Engineer: The target is a plasmid stabilization system protein from Salegentibacter, and the site is a mostly helical surface beside a strand. The binder is a nanobody, numbered sequentially along its chain.

Target: MGFSLKINSSAQLDLKSAIDWYESKQFGLGKRFLNDFENTLIQIQSNPYIFQLENNSRNALLDIFPYLVIFEIDYQEIIILAIFNTHQNPTKKP

Starting nanobody: QLQLVETGGGLVKPGGSLRLSCVVSGFWDDIRRMAWVRQAPGKELEWVSSIFRLIDYPYYEDSVKGRFTISTDNAKNTLYLQMSSLKPEDTAVYYCARLRPSGDGPVIDHWGQGTQVTVSS

How do they meet?

Analyst: In the binder's CDR1, Arg32 hydrogen-bonds to target Gln45, and Arg33 forms a salt bridge with target Glu38. CDR2 covers target residues including Ile7, Leu15, Ile19 and Leu34, while Pro101 in CDR3 rests against target Glu38 and Ile42. All structures and effects here come from computation, not experiment.

Engineer: Quick sanity check on p.Ser102Asp: gain, loss, or wash?

Analyst: A predicted wash. Both side chains only graze target Asn35. The starting design remains the baseline, meaning the best design so far, on which each mutant is built.

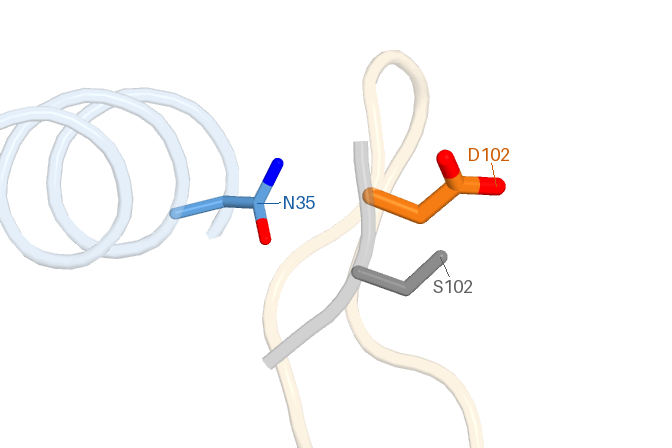
The p.Ser102Asp mutation near target Asn35, with the old side chain gray, the new one orange and target residues blue. Here and below, any dashes link polar atoms that lie close in one sampled model; only those that persist from model to model count as bonds in the text.

Engineer: Relative to the baseline, would p.Arg32Leu be expected to raise or lower binding?

Analyst: Raise it, most likely. The hydrogen bond to target Gln45 gives way to packing against target Leu5, Glu38 and Leu41. A hydrophobic side chain probably suits those two leucines better than a charged one. This mutant becomes the baseline.

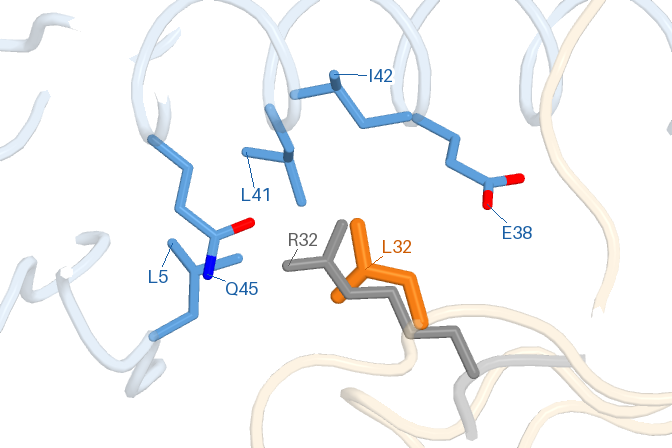
The p.Arg32Leu mutation with target Leu5, Glu38, Leu41 and Gln45.

Engineer: What do p.Tyr57Lys, p.Tyr59Arg and p.Ser102Tyr together do to binding?

Analyst: They greatly weaken predicted binding, leaving no reliable pose. In the baseline, the two tyrosines cover target Lys16, Ile19, Lys31 and Leu34. Positive charges near those lysines may be unwelcome, but no single mutation can be blamed.

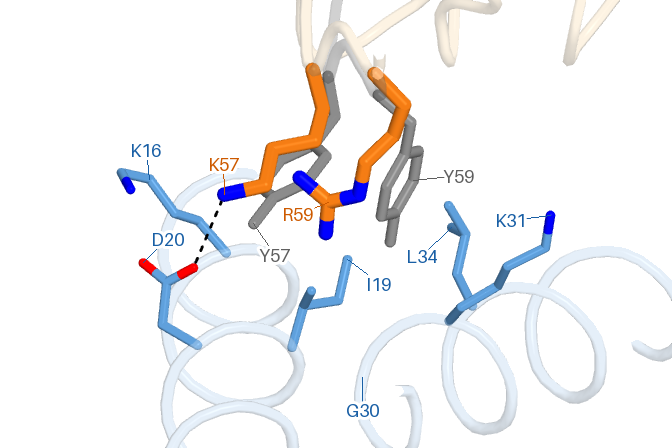
The p.Tyr57Lys and p.Tyr59Arg mutations with target Lys16, Asp20, Lys31 and Leu34.

Engineer: Can you tell me whether p.Leu54Asp with p.Tyr57Asp improves or worsens binding?

Analyst: Worsens it sharply in the prediction, and the nanobody's placement becomes uncertain. Binder Leu54 ordinarily meets target Leu5 and Ile7, and Tyr57 meets target Ile19 and Asp20. Carboxylates plausibly fit poorly beside such hydrophobic and acidic neighbors.

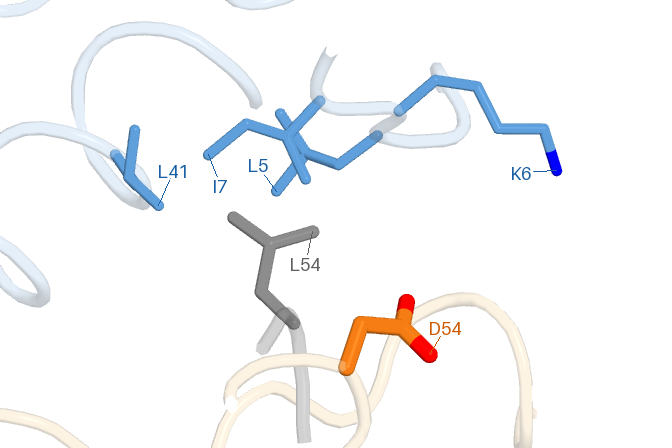
The p.Leu54Asp mutation, overlaid on the baseline pose, with target Leu5, Ile7 and Leu41.

Engineer: Quick check on p.Arg33Phe with p.Tyr57Asp: gain, loss, or wash?

Analyst: A large predicted loss, with no dependable pose. Phenylalanine cannot keep the salt bridge to target Glu38, and aspartate may repel target Asp20. Either could be responsible.

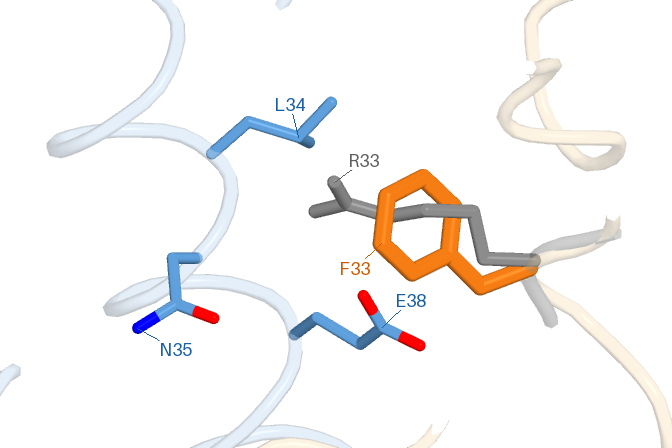
The p.Arg33Phe mutation, overlaid on the baseline pose, with target Leu34, Asn35 and Glu38.

Engineer: Would p.Asp30Ser, p.Leu32Arg and p.Ser102Arg together be expected to raise or lower binding?

Analyst: Lower it, most likely. Binder Arg32 regains its hydrogen bond to target Gln45 but gives up target Leu5 and Leu41, consistent with the earlier preference for leucine. Binder Ser30 makes no lasting contact, and Arg102 keeps the baseline's backbone hydrogen bond to target Asn35.

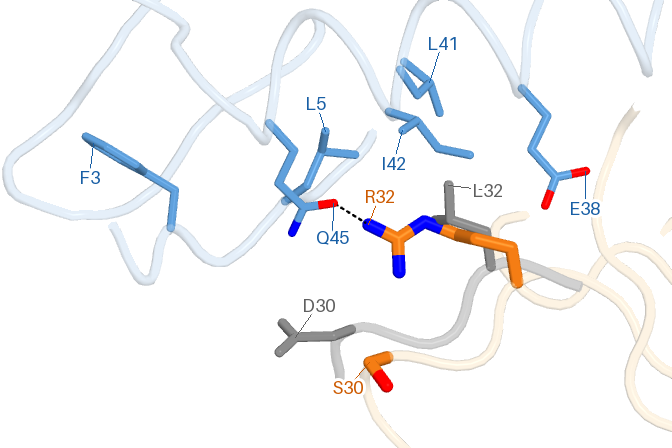
The p.Leu32Arg and p.Asp30Ser mutations with target Phe3, Leu5, Leu41 and Gln45.

Engineer: What does p.Arg33Gly with p.Arg100Ser do to binding?

Analyst: It weakens modelled binding severely, and no trustworthy pose emerges. Glycine removes the side chain that engages target Leu34 and Glu38. Binder Arg100 has no stable target contact in this baseline, though replacing it could matter indirectly.

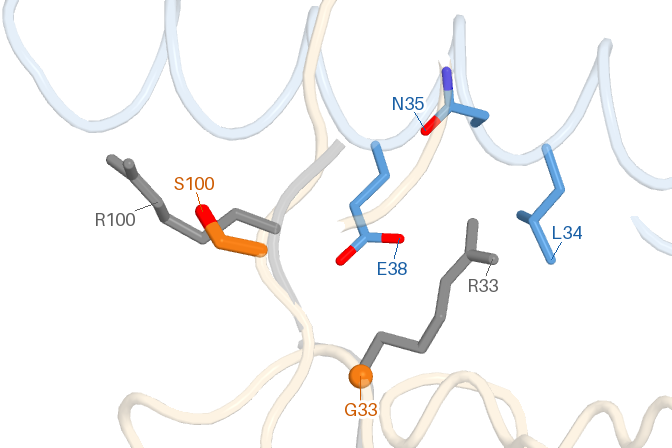
The p.Arg33Gly and p.Arg100Ser mutations with target Leu34, Asn35 and Glu38.

Engineer: Does combining p.Asp30Ser, p.Leu54Glu and p.Gly105Thr improve or worsen binding?

Analyst: Worsens it, by prediction. Binder Glu54 meets target Lys6 and Ile7 but leaves Leu5, and binder Ser102 loses its hydrogen bond to target Asn35. New backbone hydrogen bonds from CDR1 to target Leu5 and Gln45 apparently don't compensate.

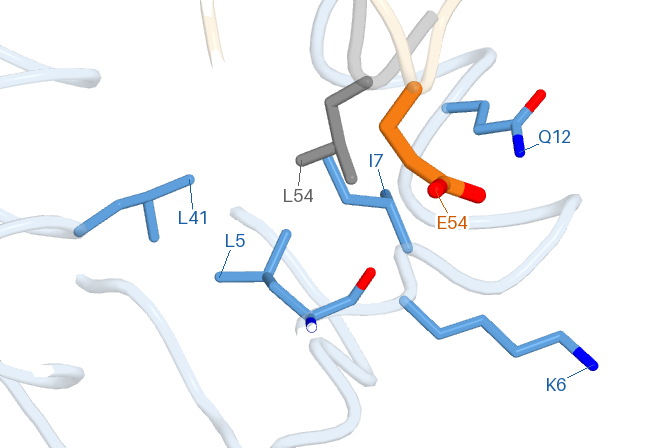
The p.Leu54Glu mutation with target Leu5, Lys6 and Ile7.

Engineer: Sanity check on p.Ile31Val, p.Arg33Ser and p.Tyr57Arg: gain, loss, or wash?

Analyst: A predicted gain, and all three carry forward. Binder Ser33 replaces the salt bridge to target Glu38 with side-chain and backbone hydrogen bonds, while Arg57 turns a hydrogen bond to target Asp20 into a salt bridge. Binder Val31 has no steady contact, but Asp29 now reaches target Ser4 and Gln45, and Arg100 reaches target Ile42. The smaller serine may let the loops settle closer, though the credit can't be divided.

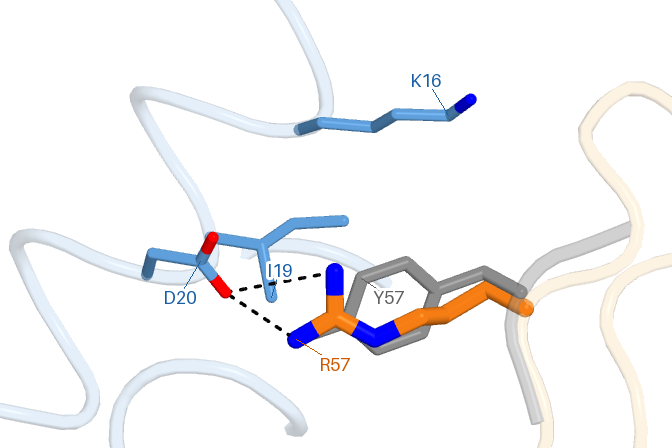
The p.Tyr57Arg mutation with target Lys16, Ile19 and Asp20.

Engineer: Relative to this baseline, would p.Pro101His be expected to raise or lower binding?

Analyst: Lower it, most likely by a lot. Proline nestles among target Asn35, Glu38, Asn39 and Ile42, whereas the mutant can't be placed reliably. The compact ring probably both fits the helix and stiffens CDR3.

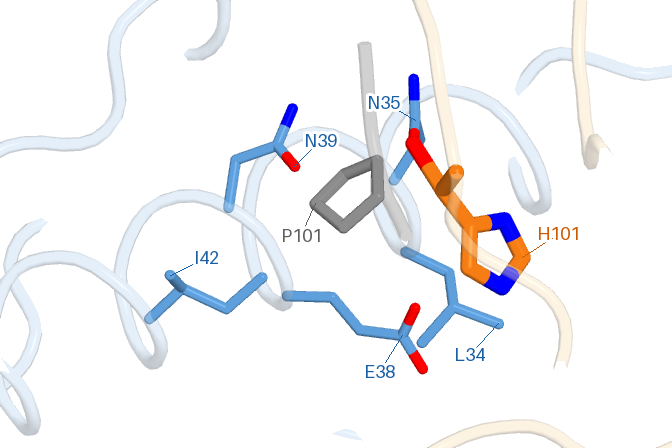
The p.Pro101His mutation with target Asn35, Glu38, Asn39 and Ile42.

Engineer: What does p.Ser33Met do to binding?

Analyst: It greatly weakens predicted binding and leaves the pose unresolved. Methionine lacks the hydroxyl that bonds to target Glu38, so that carboxylate may be left short of a polar partner.

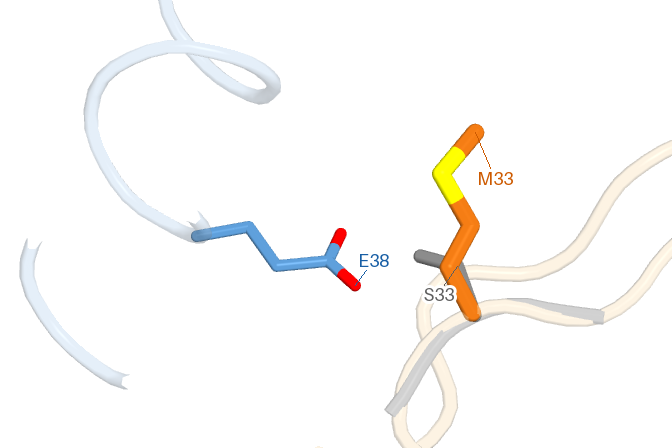
The p.Ser33Met mutation, overlaid on the baseline pose, with target Glu38.

Engineer: Can you tell me whether p.Ser33His with p.Leu54Phe improves or worsens binding?

Analyst: Worsens it greatly in the model. Histidine still hydrogen-bonds to target Glu38, and phenylalanine meets target Leu5 and Ile7. However, the backbone bond to Glu38 goes, binder Leu32 loses that same residue, and binder Tyr59 loses target Leu34. The added bulk may disturb the fit.

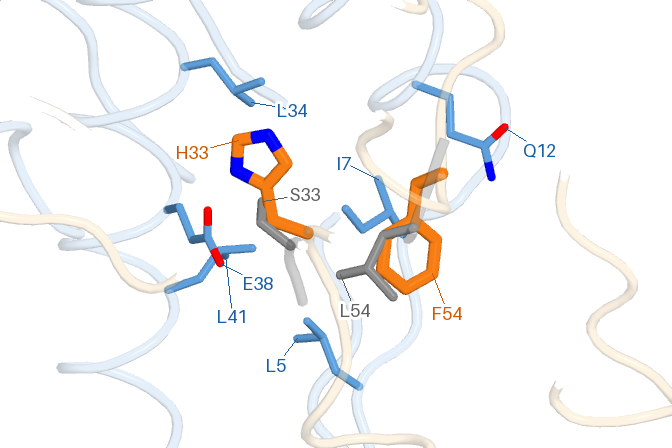
The p.Leu54Phe and p.Ser33His mutations with target Leu5, Ile7, Leu34 and Glu38.

Engineer: Quick check on p.Ser102Asn: gain, loss, or wash?

Analyst: A computed wash, so serine stays. The backbone hydrogen bond to target Asn35 fades to a glancing contact, suggesting that it contributes little.

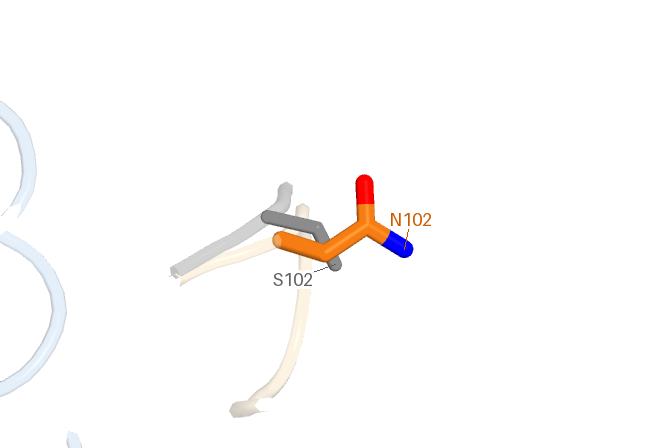
The p.Ser102Asn mutation, with no target residue close enough to draw.

Engineer: Would p.Arg100Asn be expected to raise or lower binding?

Analyst: Lower it, most likely, and steeply. Arginine lies against target Ile42, which the shorter asparagine hardly reaches. That contact alone doesn't readily explain so large a drop.

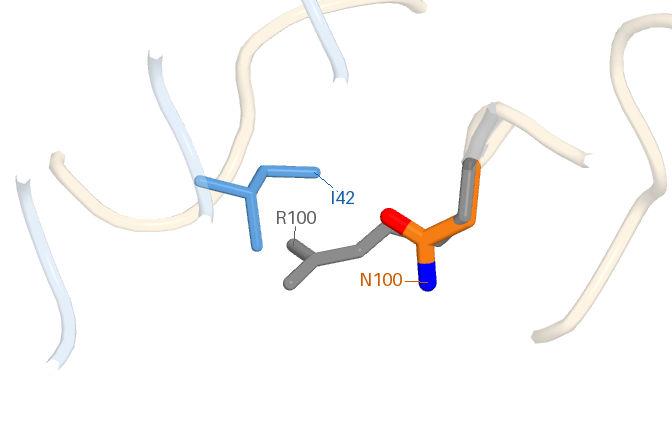
The p.Arg100Asn mutation with target Ile42.

Engineer: What do p.Asp56Ser and p.Arg57Leu do to binding?

Analyst: They strengthen predicted binding and join the baseline. The salt bridge to target Asp20 disappears, leucine only brushes target Ile19 and Leu34, and binder position 56 has no steady contact either way. The benefit may lie in repacking nearby: binder Leu32 trades target Leu5 for Ile42, binder Phe52 gains target Leu41, and binder Ile55 regains target Ile7. Binder Ser33 keeps only its side-chain bond to target Glu38.

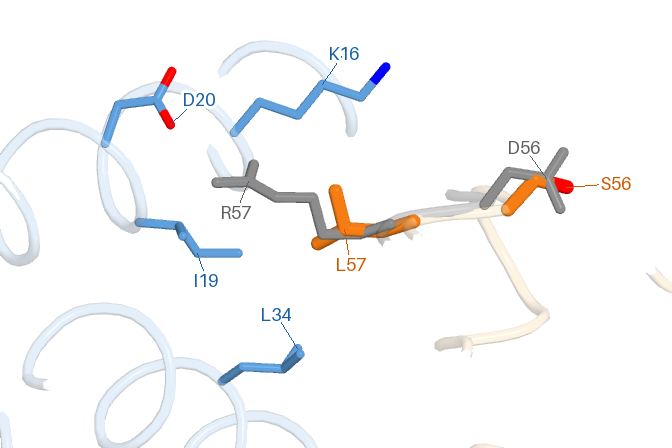
The p.Arg57Leu and p.Asp56Ser mutations with target Lys16, Ile19, Asp20 and Leu34.

Engineer: Does p.Phe27Tyr improve or worsen binding?

Analyst: Neither; it looks neutral in the prediction and isn't kept. Tyrosine adds a contact with target Met1, but a chain end may be too mobile to offer much.

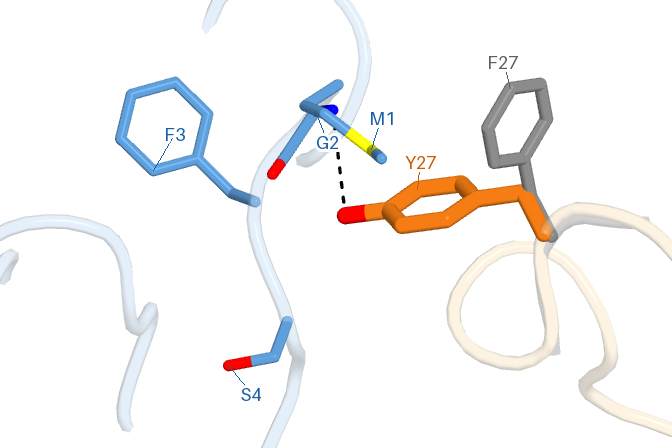
The p.Phe27Tyr mutation with target Met1 through Ser4.

Engineer: Sanity check on p.Asp29Ser: gain, loss, or wash?

Analyst: A predicted wash, so aspartate stays. Both residues touch target Ser4 and bond to target Gln45 through the backbone, which presumably doesn't need the charge.

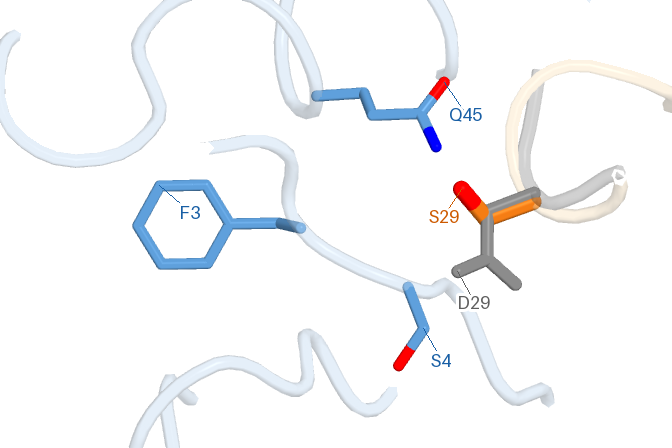
The p.Asp29Ser mutation with target Phe3, Ser4 and Gln45.

Engineer: Relative to the baseline, would p.Tyr59Thr with p.Pro101Asn be expected to raise or lower binding?

Analyst: Lower it, most likely by a wide margin. Threonine loses the tyrosine's contacts with target Lys31 and Leu34. Asparagine hydrogen-bonds to the backbone of target Asn35 but gives up proline's hold on target Glu38 and Ile42. One new polar bond seems a poor trade for that packing.

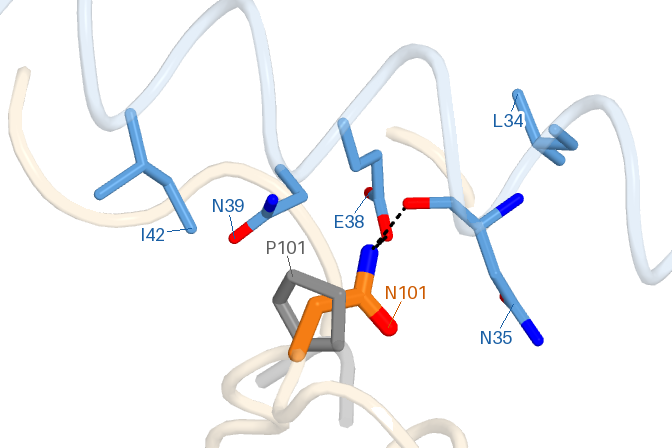
The p.Pro101Asn mutation with target Asn35, Glu38, Asn39 and Ile42.

Engineer: What does p.Asp30His with p.Leu54Ile do to binding?

Analyst: It weakens predicted binding. Histidine makes fuller contact with target Gln45, but isoleucine misses target Leu5, and binder Ile55 loses target Ile7. Side-chain shape may matter along this strand, though neither mutation is isolated.

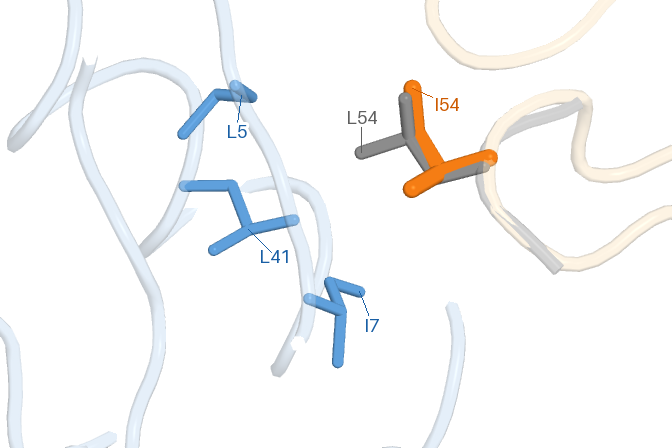
The p.Leu54Ile mutation with target Leu5, Ile7 and Leu41.

Engineer: Which design comes out best overall?

Analyst: The one carrying p.Ile31Val, p.Arg32Leu, p.Arg33Ser, p.Asp56Ser and p.Tyr57Leu relative to the start. Its predicted binding is far better, and its interface is modelled with confidence.

Final nanobody: QLQLVETGGGLVKPGGSLRLSCVVSGFWDDVLSMAWVRQAPGKELEWVSSIFRLISLPYYEDSVKGRFTISTDNAKNTLYLQMSSLKPEDTAVYYCARLRPSGDGPVIDHWGQGTQVTVSS

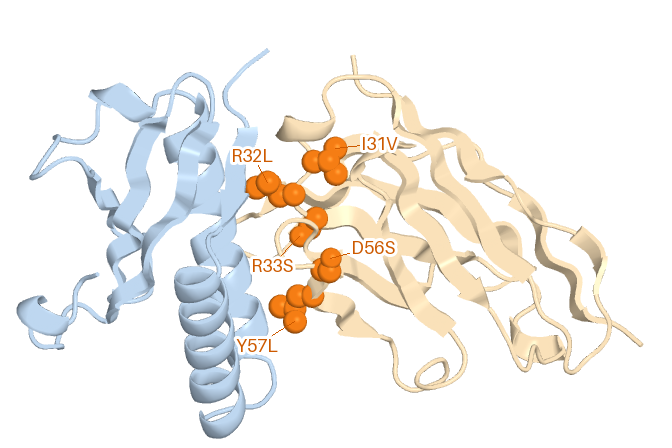
The final complex, with the target pale blue, the binder pale orange and side chains that differ from the start as orange spheres.

Engineer: So what does this target want from a binder?

Analyst: The predictions favor hydrophobic coverage where its strand and helices meet. Binder Leu32, the only improvement isolated by a single mutant, ends up against target Glu38, Leu41 and Ile42. Binder Phe52, never varied, sits among target Ile7, Leu15, Leu34, Phe37 and Leu41, while binder Leu54 and Ile55 cover the strand and Tyr59 covers target Lys31 and Leu34.

They also favor a small hydrogen-bonding serine at binder position 33 facing target Glu38, a long arginine at 100, and proline at 101. Binder positions 27, 29 and 102 tolerate the single mutations tried, and 57 needs no salt bridge.

They argue against methionine at 33, asparagine at 100 and histidine at 101. Less certainly, because those mutations come in combinations, they disfavor acids at 54 or 57, aromatics or glycine at 33, and replacing Leu54 or Tyr59. An added polar contact is not favored in itself when it costs hydrophobic packing.